Designing a nanobody against an archaeal MoaD family protein

The surface this nanobody covers is a patch of largely hydrophobic strands, bordered by loops and several arginines, on a MoaD family protein from a Candidatus Bathyarchaeota archaeon. None of these binders has been made or assayed; every structure and binding effect is computed.

Target sequence: MSVRVRVLLHANFRETVGKREIIEEINSNSTLRDILDKLAQKYGRDFKQIVDPGTGAISLEFLVSINGRIMRDANVKLNNDDVLILSIPVGGG

Starting nanobody: QVQLQESGGGLVQPGGSLRLSCIASGRTSSIAFVGWFRQVPGKERTFVSGIFFSGDDTYYVNSVKGRFTISRDRAKNTVYLQMNSLKPEDTAVYYCAALTTGFTDDYWGQGTQVTVSS

Structure prediction before any mutation:
Amino acid sequence: MSVRVRVLLHANFRETVGKREIIEEINSNSTLRDILDKLAQKYGRDFKQIVDPGTGAISLEFLVSINGRIMRDANVKLNNDDVLILSIPVGGG
Amino acid sequence: QVQLQESGGGLVQPGGSLRLSCIASGRTSSIAFVGWFRQVPGKERTFVSGIFFSGDDTYYVNSVKGRFTISRDRAKNTVYLQMNSLKPEDTAVYYCAALTTGFTDDYWGQGTQVTVSS
């Protein structure tokens, strides 16, 4: 079975992919790490830099959110219709 | 250390309009993104619309494109969601959420009820 995840792309991720958002279909029981690895294979190594490969921890340099909640660990399960936000934002005031 | 307060919900008939407001206070200069999410009892919160403060880039779930417009007023530290052509399926509690720089914390309002019923 598969789940569909909407990925909102901003800053360097948007520039690398060339789109504001994409829909990714992934296997059920896939984690945030799994979708980030898929994106790295598809679009480039900028996506591999988000996660520490040994610990699964998300680098403090990146905004990574699932459904409005900030994620610090990539070993979390994804659900159908989840919205993932990926950016390196600068505060806008 | 960001506080959010939603307002503008209510009861409207199908086809009607509402404007939701999300007023931010506290360390508002740290805000990078504000989003609107909605929740029906017994279900998870789902994304509706969001705005990145860098460049005011806006995003929408497909079911609301063309009907909802997100915007902000920098001077008032307020993000708006203009909701037009409302449908019964839009009935939910609407929450605003702020994602801040430093990326350790997300902040949420208490929610405002929107009911679309004839």
């Amino acid at each position: 079975m598969s789940v569909r995840v909407r990925v909102l792309l901003h800053a360097n991720f948007r520039e690398t992919v060339g789109k504001r958002e994409i829909i990714e279909e992934i296997n059920s029981n896939s984690t945030l790490r799994d979708i980030l690895d898929k994106l790295a294979q598809k679009y480039g190594r900028d996506f591999k830099q988000i996660v520490d490969p040994g610990t699964g921890a998300i680098s403090l340099e990146f905004l990574v959110s699932i459904n409005g909640r900030i994620m610090r660990d990539a070993n979390v399960k994804l659900n159908n219709d989840d919205v993932l936000i990926l950016s390196i934002p600068v505060g806008g005031g | 250390q960001v506080q959010l307060q939603e307002s503008g919900g209510g009861l409207v008939q199908p086809g009607g309009s509402l404007r939701l407001s999300c007023i931010a206070s506290g360390r508002t200069s740290s805000i990078a993104f504000v989003g609107w999410f909605r929740q029906v009892p017994g279900k998870e919160r789902t994304f509706v619309s969001g705005i990145f403060f860098s460049g005011d880039d806006t995003y929408y779930v497909n079911s609301v494109k063309g009907r909802f417009t997100i915007s902000r007023d920098r001077a008032k530290n307020t993000v708006y969601l203009q909701m037009n052509s409302l449908k019964p399926e839009d009935t939910a509690v609407y929450y605003c959420a702020a994602l801040t720089t430093g990326f350790t914390d997300d902040y949420w309002g208490q929610g405002t009820q929107v009911t679309v019923s004839s």

Residues are numbered sequentially along each chain, not by an antibody scheme. Each variant is compared with the parent sequence, the best design up to that point.

What does F52N/D106T, in the binder's CDR2 and CDR3, do to binding?

Prediction: The effect is strongly negative, with no reliable pose. In the parent sequence, Phe52 rests on target His10 and Ile85, while Asp106 lies against target Arg69 and hydrogen-bonds to the Ile70 backbone. The variant gives up both an aromatic ring and a negative charge, and either loss could be responsible.

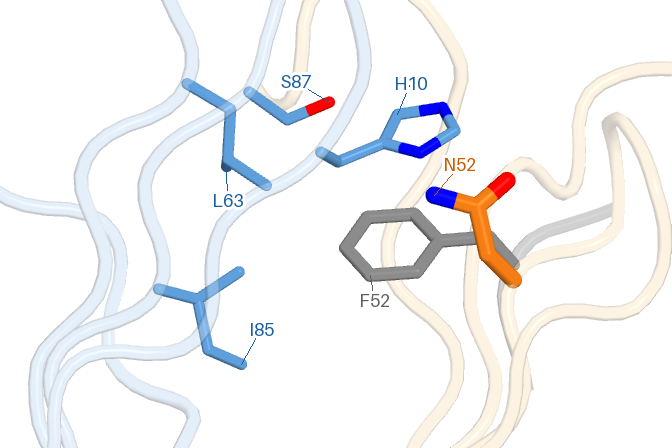
F52N near target His10, Leu63, Ile85 and Ser87, with the old side chain gray, the new one orange and the target's residues blue. The close-ups each come from a single predicted structure, whose polar contacts are dashed; the text goes by what most predictions agree on, which may be fewer bonds.

How does S54Q/T100S, also in CDR2 and CDR3, compare?

Prediction: Binding is improved in the model. Binder Ser54 only grazes target His10, whereas the longer Gln54 packs against His10 and Val90. Thr100 has no steady partner, and Ser100 just brushes target Ile70. Glutamine's reach is a plausible cause, but the mutations are not tested apart. Both enter the parent sequence.

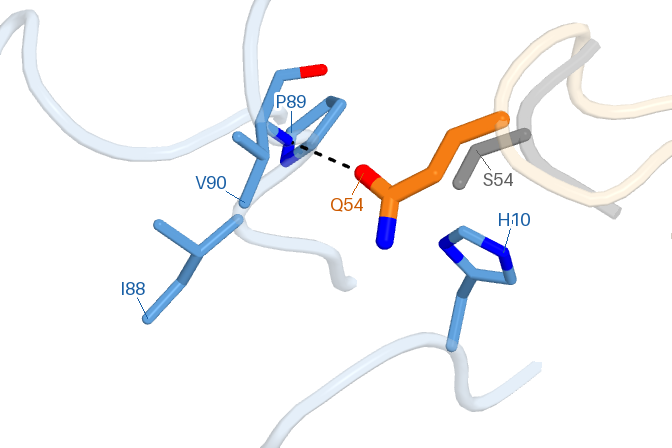
S54Q beside target His10, Pro89 and Val90.

What happens with F33L/F52L, which puts leucines in CDR1 and CDR2?

Prediction: Modelled binding is sharply reduced, and the binder has no dependable placement. Both phenylalanines pack on target Ile85, and Phe52 now also touches Ser87 alongside His10. Leucine is hydrophobic but smaller and not flat, so the pair may cover this strand poorly.

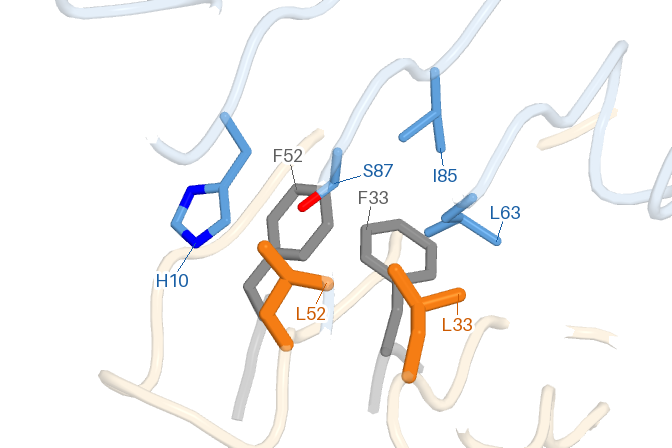
F33L/F52L near target His10, Leu63, Ile85 and Ser87.

And F33Y, which adds a hydroxyl to the CDR1 ring?

Prediction: The effect on binding is negative. Tyr33 still packs on target Ile85, and binder Arg74 gains a hydrogen bond to the backbone of target Gly93. These contacts do not explain the decline, though a hydroxyl may be costly to bury among hydrophobic side chains.

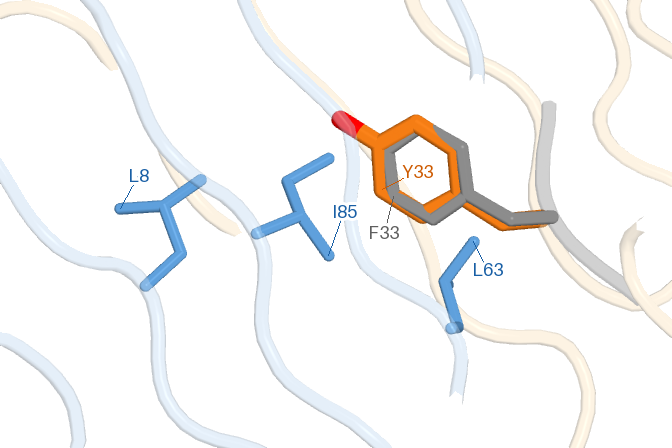
F33Y with target Leu8, Leu63 and Ile85.

How does the binder respond to F52I in CDR2?

Prediction: Computed binding is greatly reduced. The Phe52 contacts with target His10, Ile85 and Ser87 give way to an uncertain pose. Since isoleucine is also nonpolar, hydrophobicity alone seems insufficient here.

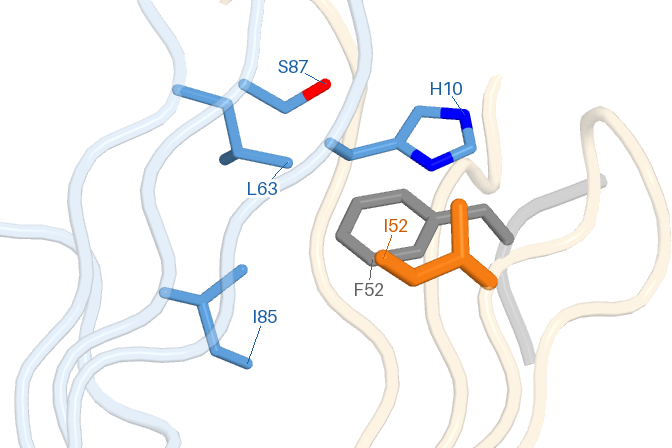
F52I near target His10, Ile85 and Ser87.

What about F52Q at the same position?

Prediction: A large negative effect, again without a trustworthy pose. Glutamine offers length and hydrogen bonding, but its amide is probably a poor substitute for a broad ring lying between target His10 and Ile85.

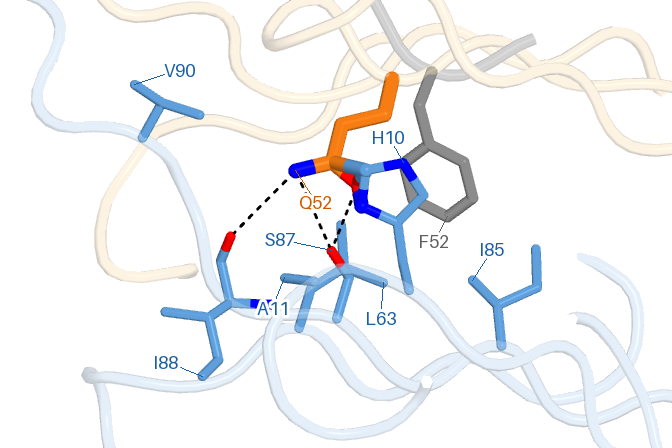
F52Q among target His10, Leu63, Ile85, Ser87 and Val90.

What follows from F33V in CDR1?

Prediction: Binding is expected to be much reduced. Val33 loses the packing on target Ile85 and only skims Leu63. Together with the tyrosine result, this suggests that the site needs both the reach of phenylalanine and its nonpolar tip.

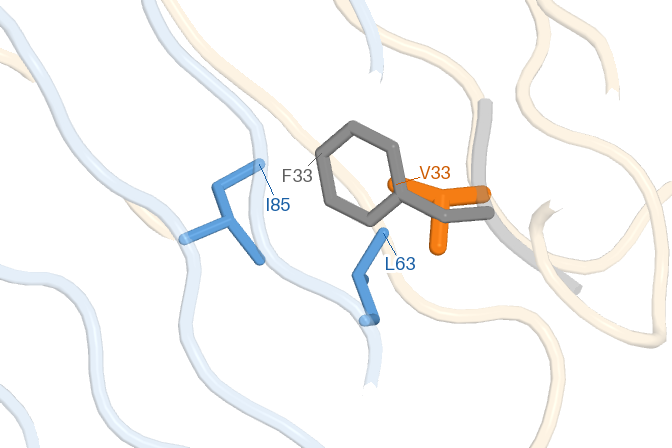
F33V with target Leu63 and Ile85.

What does G102M, adding a side chain in CDR3, change?

Prediction: Modelled binding is essentially unchanged. Neither Gly102 nor Met102 holds a steady contact with the target. Binder Ser29 gains backbone hydrogen bonds to target Gly92 and Gly93, but these links to the presumably flexible tail bring no clear benefit.

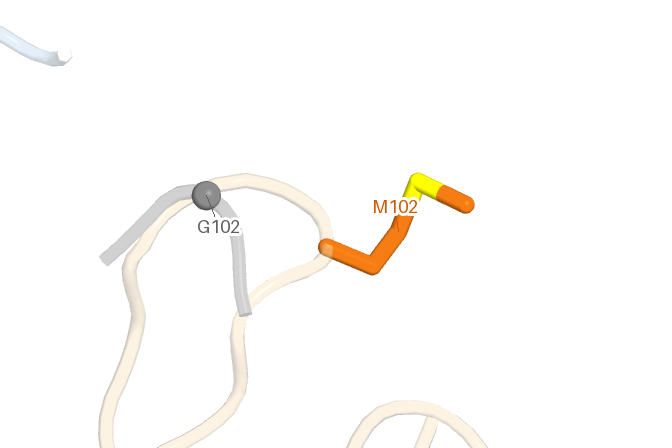
G102M, with the old binder laid onto the new pose and no target residue close enough to draw.

How does D106F in CDR3 fare?

Prediction: Its effect is strongly negative, leaving no credible pose. Binder Asp106 packs against target Arg69 and Ile70 and hydrogen-bonds to the Ile70 backbone. A phenyl ring cannot make that bond, is bulkier, and removes a negative charge beside an arginine; any of these could contribute.

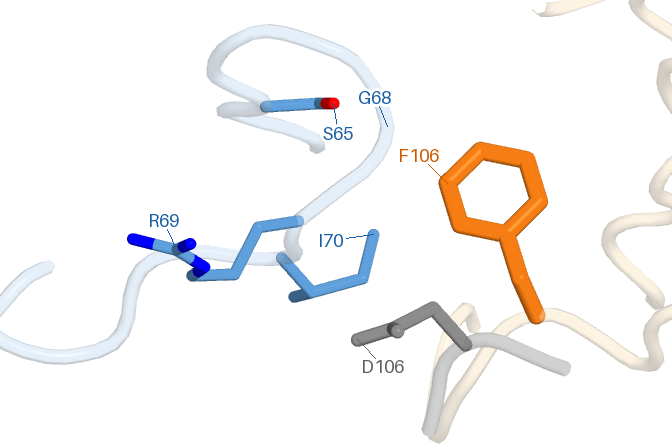
D106F near target Ser65, Gly68, Arg69 and Ile70.

What is the effect of G102L in CDR3?

Prediction: Binding stays about level in the model. Like glycine and methionine, Leu102 finds no lasting partner on the target, so its hydrophobic surface apparently goes unused.

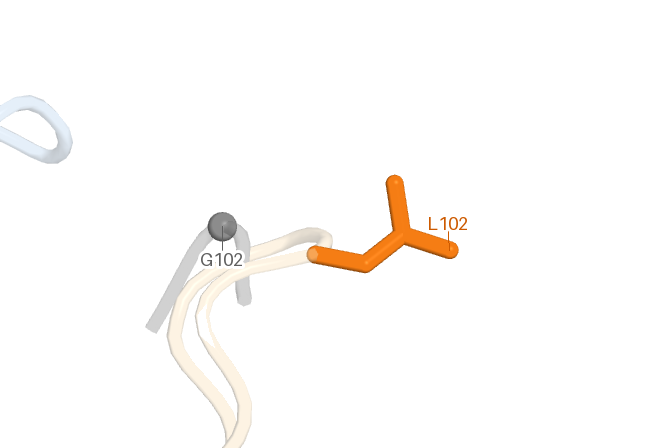
G102L, with no target residue near enough to draw.

What comes of D105Q, which removes a charge from CDR3?

Prediction: The computed effect is positive. Binder Asp105 lightly touches target Ile70, and Gln105 lightly touches both Ile70 and Arg72. Elsewhere, binder Thr104 gains packing on Ile70, and binder Phe53 on target Gly92. With so little direct contact, the benefit may come from how the loop settles. The parent sequence takes on D105Q.

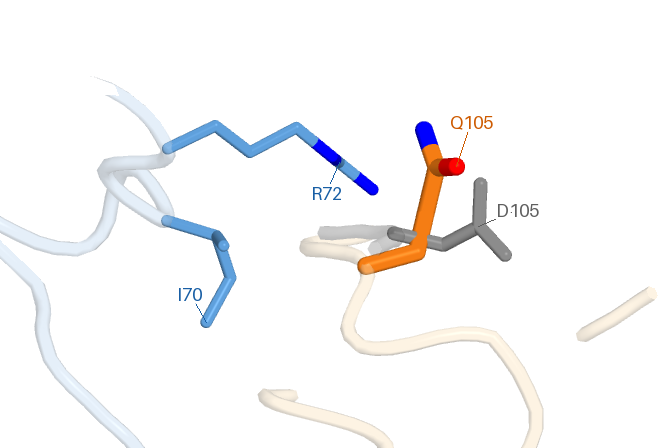
D105Q beside target Ile70 and Arg72.

And T104P, one residue earlier in the loop?

Prediction: Predicted binding is improved. Pro104 keeps threonine's packing on target Ile70 and its backbone hydrogen bond to Arg72, and adds target Leu60. Binder Phe103 loses its own backbone bond to Arg72 but now packs on Leu60 and Arg72, while binder Gln54 regains packing on target His10. Proline's nonpolar ring probably suits this patch and may stiffen the loop. T104P is carried forward.

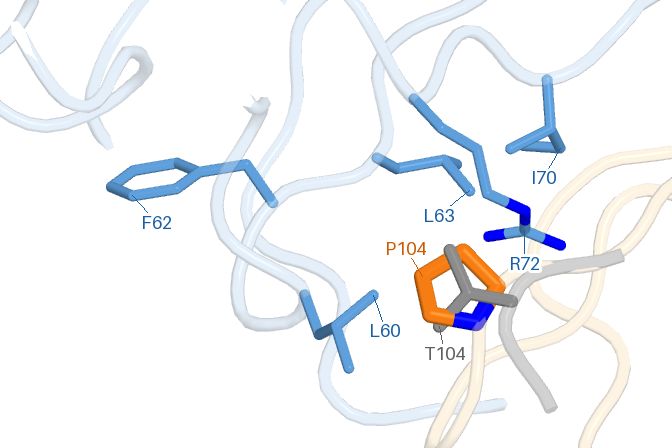
T104P with target Leu60, Phe62, Leu63, Ile70 and Arg72.

What does F52N/F103Y, in CDR2 and CDR3, do to this parent sequence?

Prediction: Expected binding is severely reduced, and the pose becomes unreliable. The variant removes the ring on target His10 and Ile85 and adds a hydroxyl to the ring on target Leu60 and Arg72. The single mutations at position 52 make asparagine a likely cause, but the share of Tyr103 is unknown.

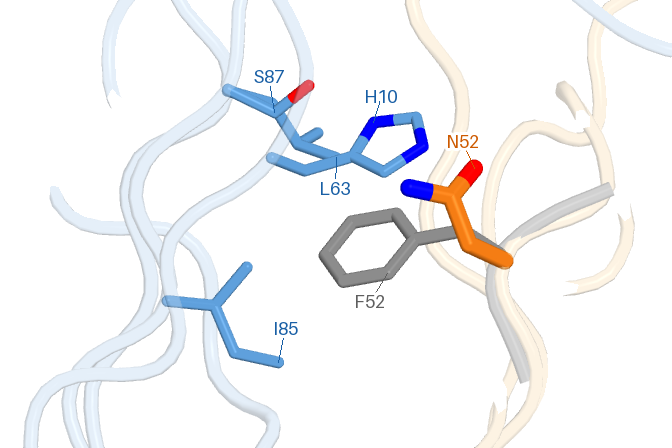
F52N near target His10, Leu63, Ile85 and Ser87, with the variant laid onto the earlier design's pose.

How does F52M in CDR2 turn out?

Prediction: The modelled effect is negative, though the binder keeps a pose. Met52 still packs on target His10 but loses Ile85. Its flexible chain seems to do only part of the ring's job.

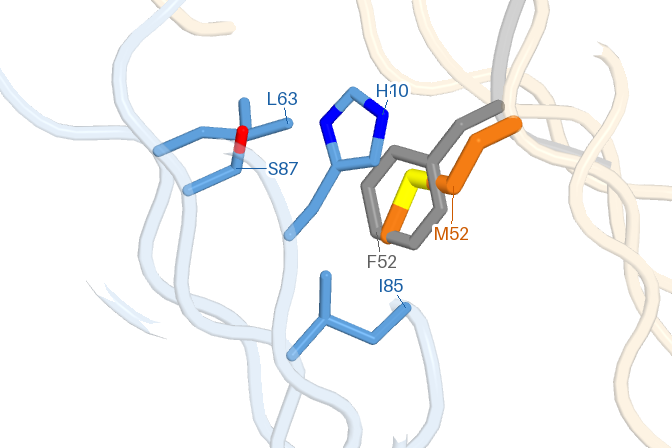
F52M near target His10, Leu63, Ile85 and Ser87.

What about I31L in CDR1?

Prediction: Computed binding is about the same. Neither Ile31 nor Leu31 touches the target consistently, so moving the side chain's branch point probably matters little to the interface.

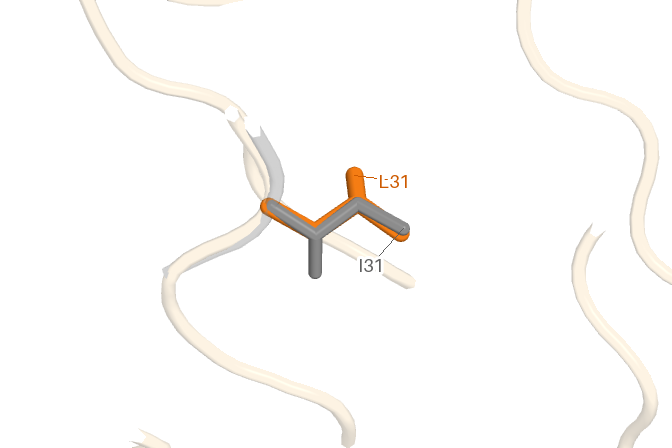
I31L, with no target residue within drawing range.

What happens when Y59F removes a hydroxyl from CDR2?

Prediction: Binding is predicted to be unchanged overall. Phe59 keeps the packing on target Leu8 and Arg20 and adds Glu21, but loses tyrosine's hydrogen bonds to the Leu9 and Arg20 backbones. Binder Asp57 meanwhile trades its hydrogen bond to target His10 for a salt bridge with Arg20. The gains and losses may cancel, and the parent sequence keeps Tyr59.

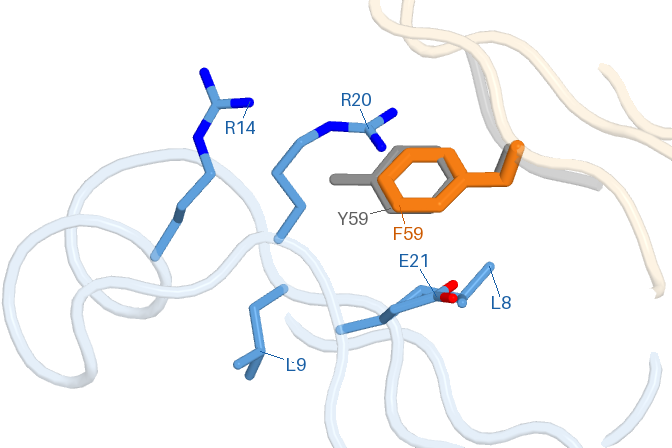
Y59F with target Leu8, Leu9, Arg14, Arg20 and Glu21.

The best design overall carries S54Q/T100S/T104P/D105Q. Its predicted binding is greatly improved over the start, and its interface is modelled with confidence.

Final nanobody: QVQLQESGGGLVQPGGSLRLSCIASGRTSSIAFVGWFRQVPGKERTFVSGIFFQGDDTYYVNSVKGRFTISRDRAKNTVYLQMNSLKPEDTAVYYCAALSTGFPQDYWGQGTQVTVSS

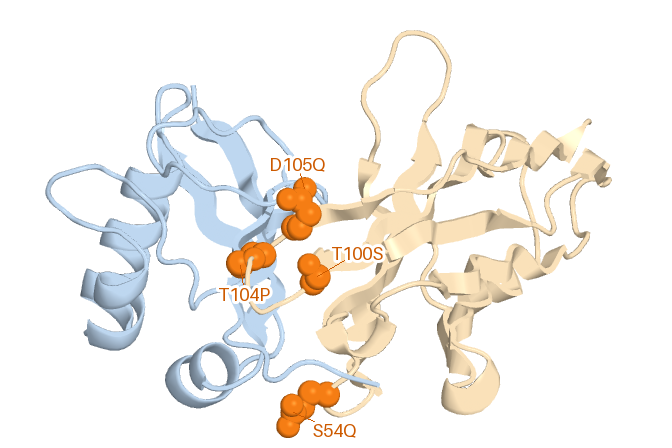
The whole final complex, with the target pale blue, the binder pale orange and the side chains at S54Q/T100S/T104P/D105Q as orange spheres.

For this target, the predictions favor phenylalanine at binder positions 33 and 52, both on target Ile85, with Phe52 also covering His10. They favor Asp106 beside target Arg69, bonded to the Ile70 backbone. In CDR3 they also favor Pro104 against target Leu60 and Ile70, and neutral Gln105, which hydrogen-bonds to target Arg72 in the final model. Gln54, reaching target His10 and Val90, is supported only together with Ser100.

An aromatic ring at binder position 59 covers target Leu8 and Arg20, with or without a hydroxyl. Other contacts persist but are never varied: binder Phe37, Phe47, Leu99 and Trp108 supply packing, while binder Asp57 and Lys65 form salt bridges with target Arg14 and Glu21.

The predictions argue against aliphatic or polar replacements for Phe52, a smaller or hydroxylated side chain at 33, and a bulky nonpolar ring at 106. They offer no clear reward for the hydrophobic substitutions tried at 31 and 102, which make no steady contact with the target.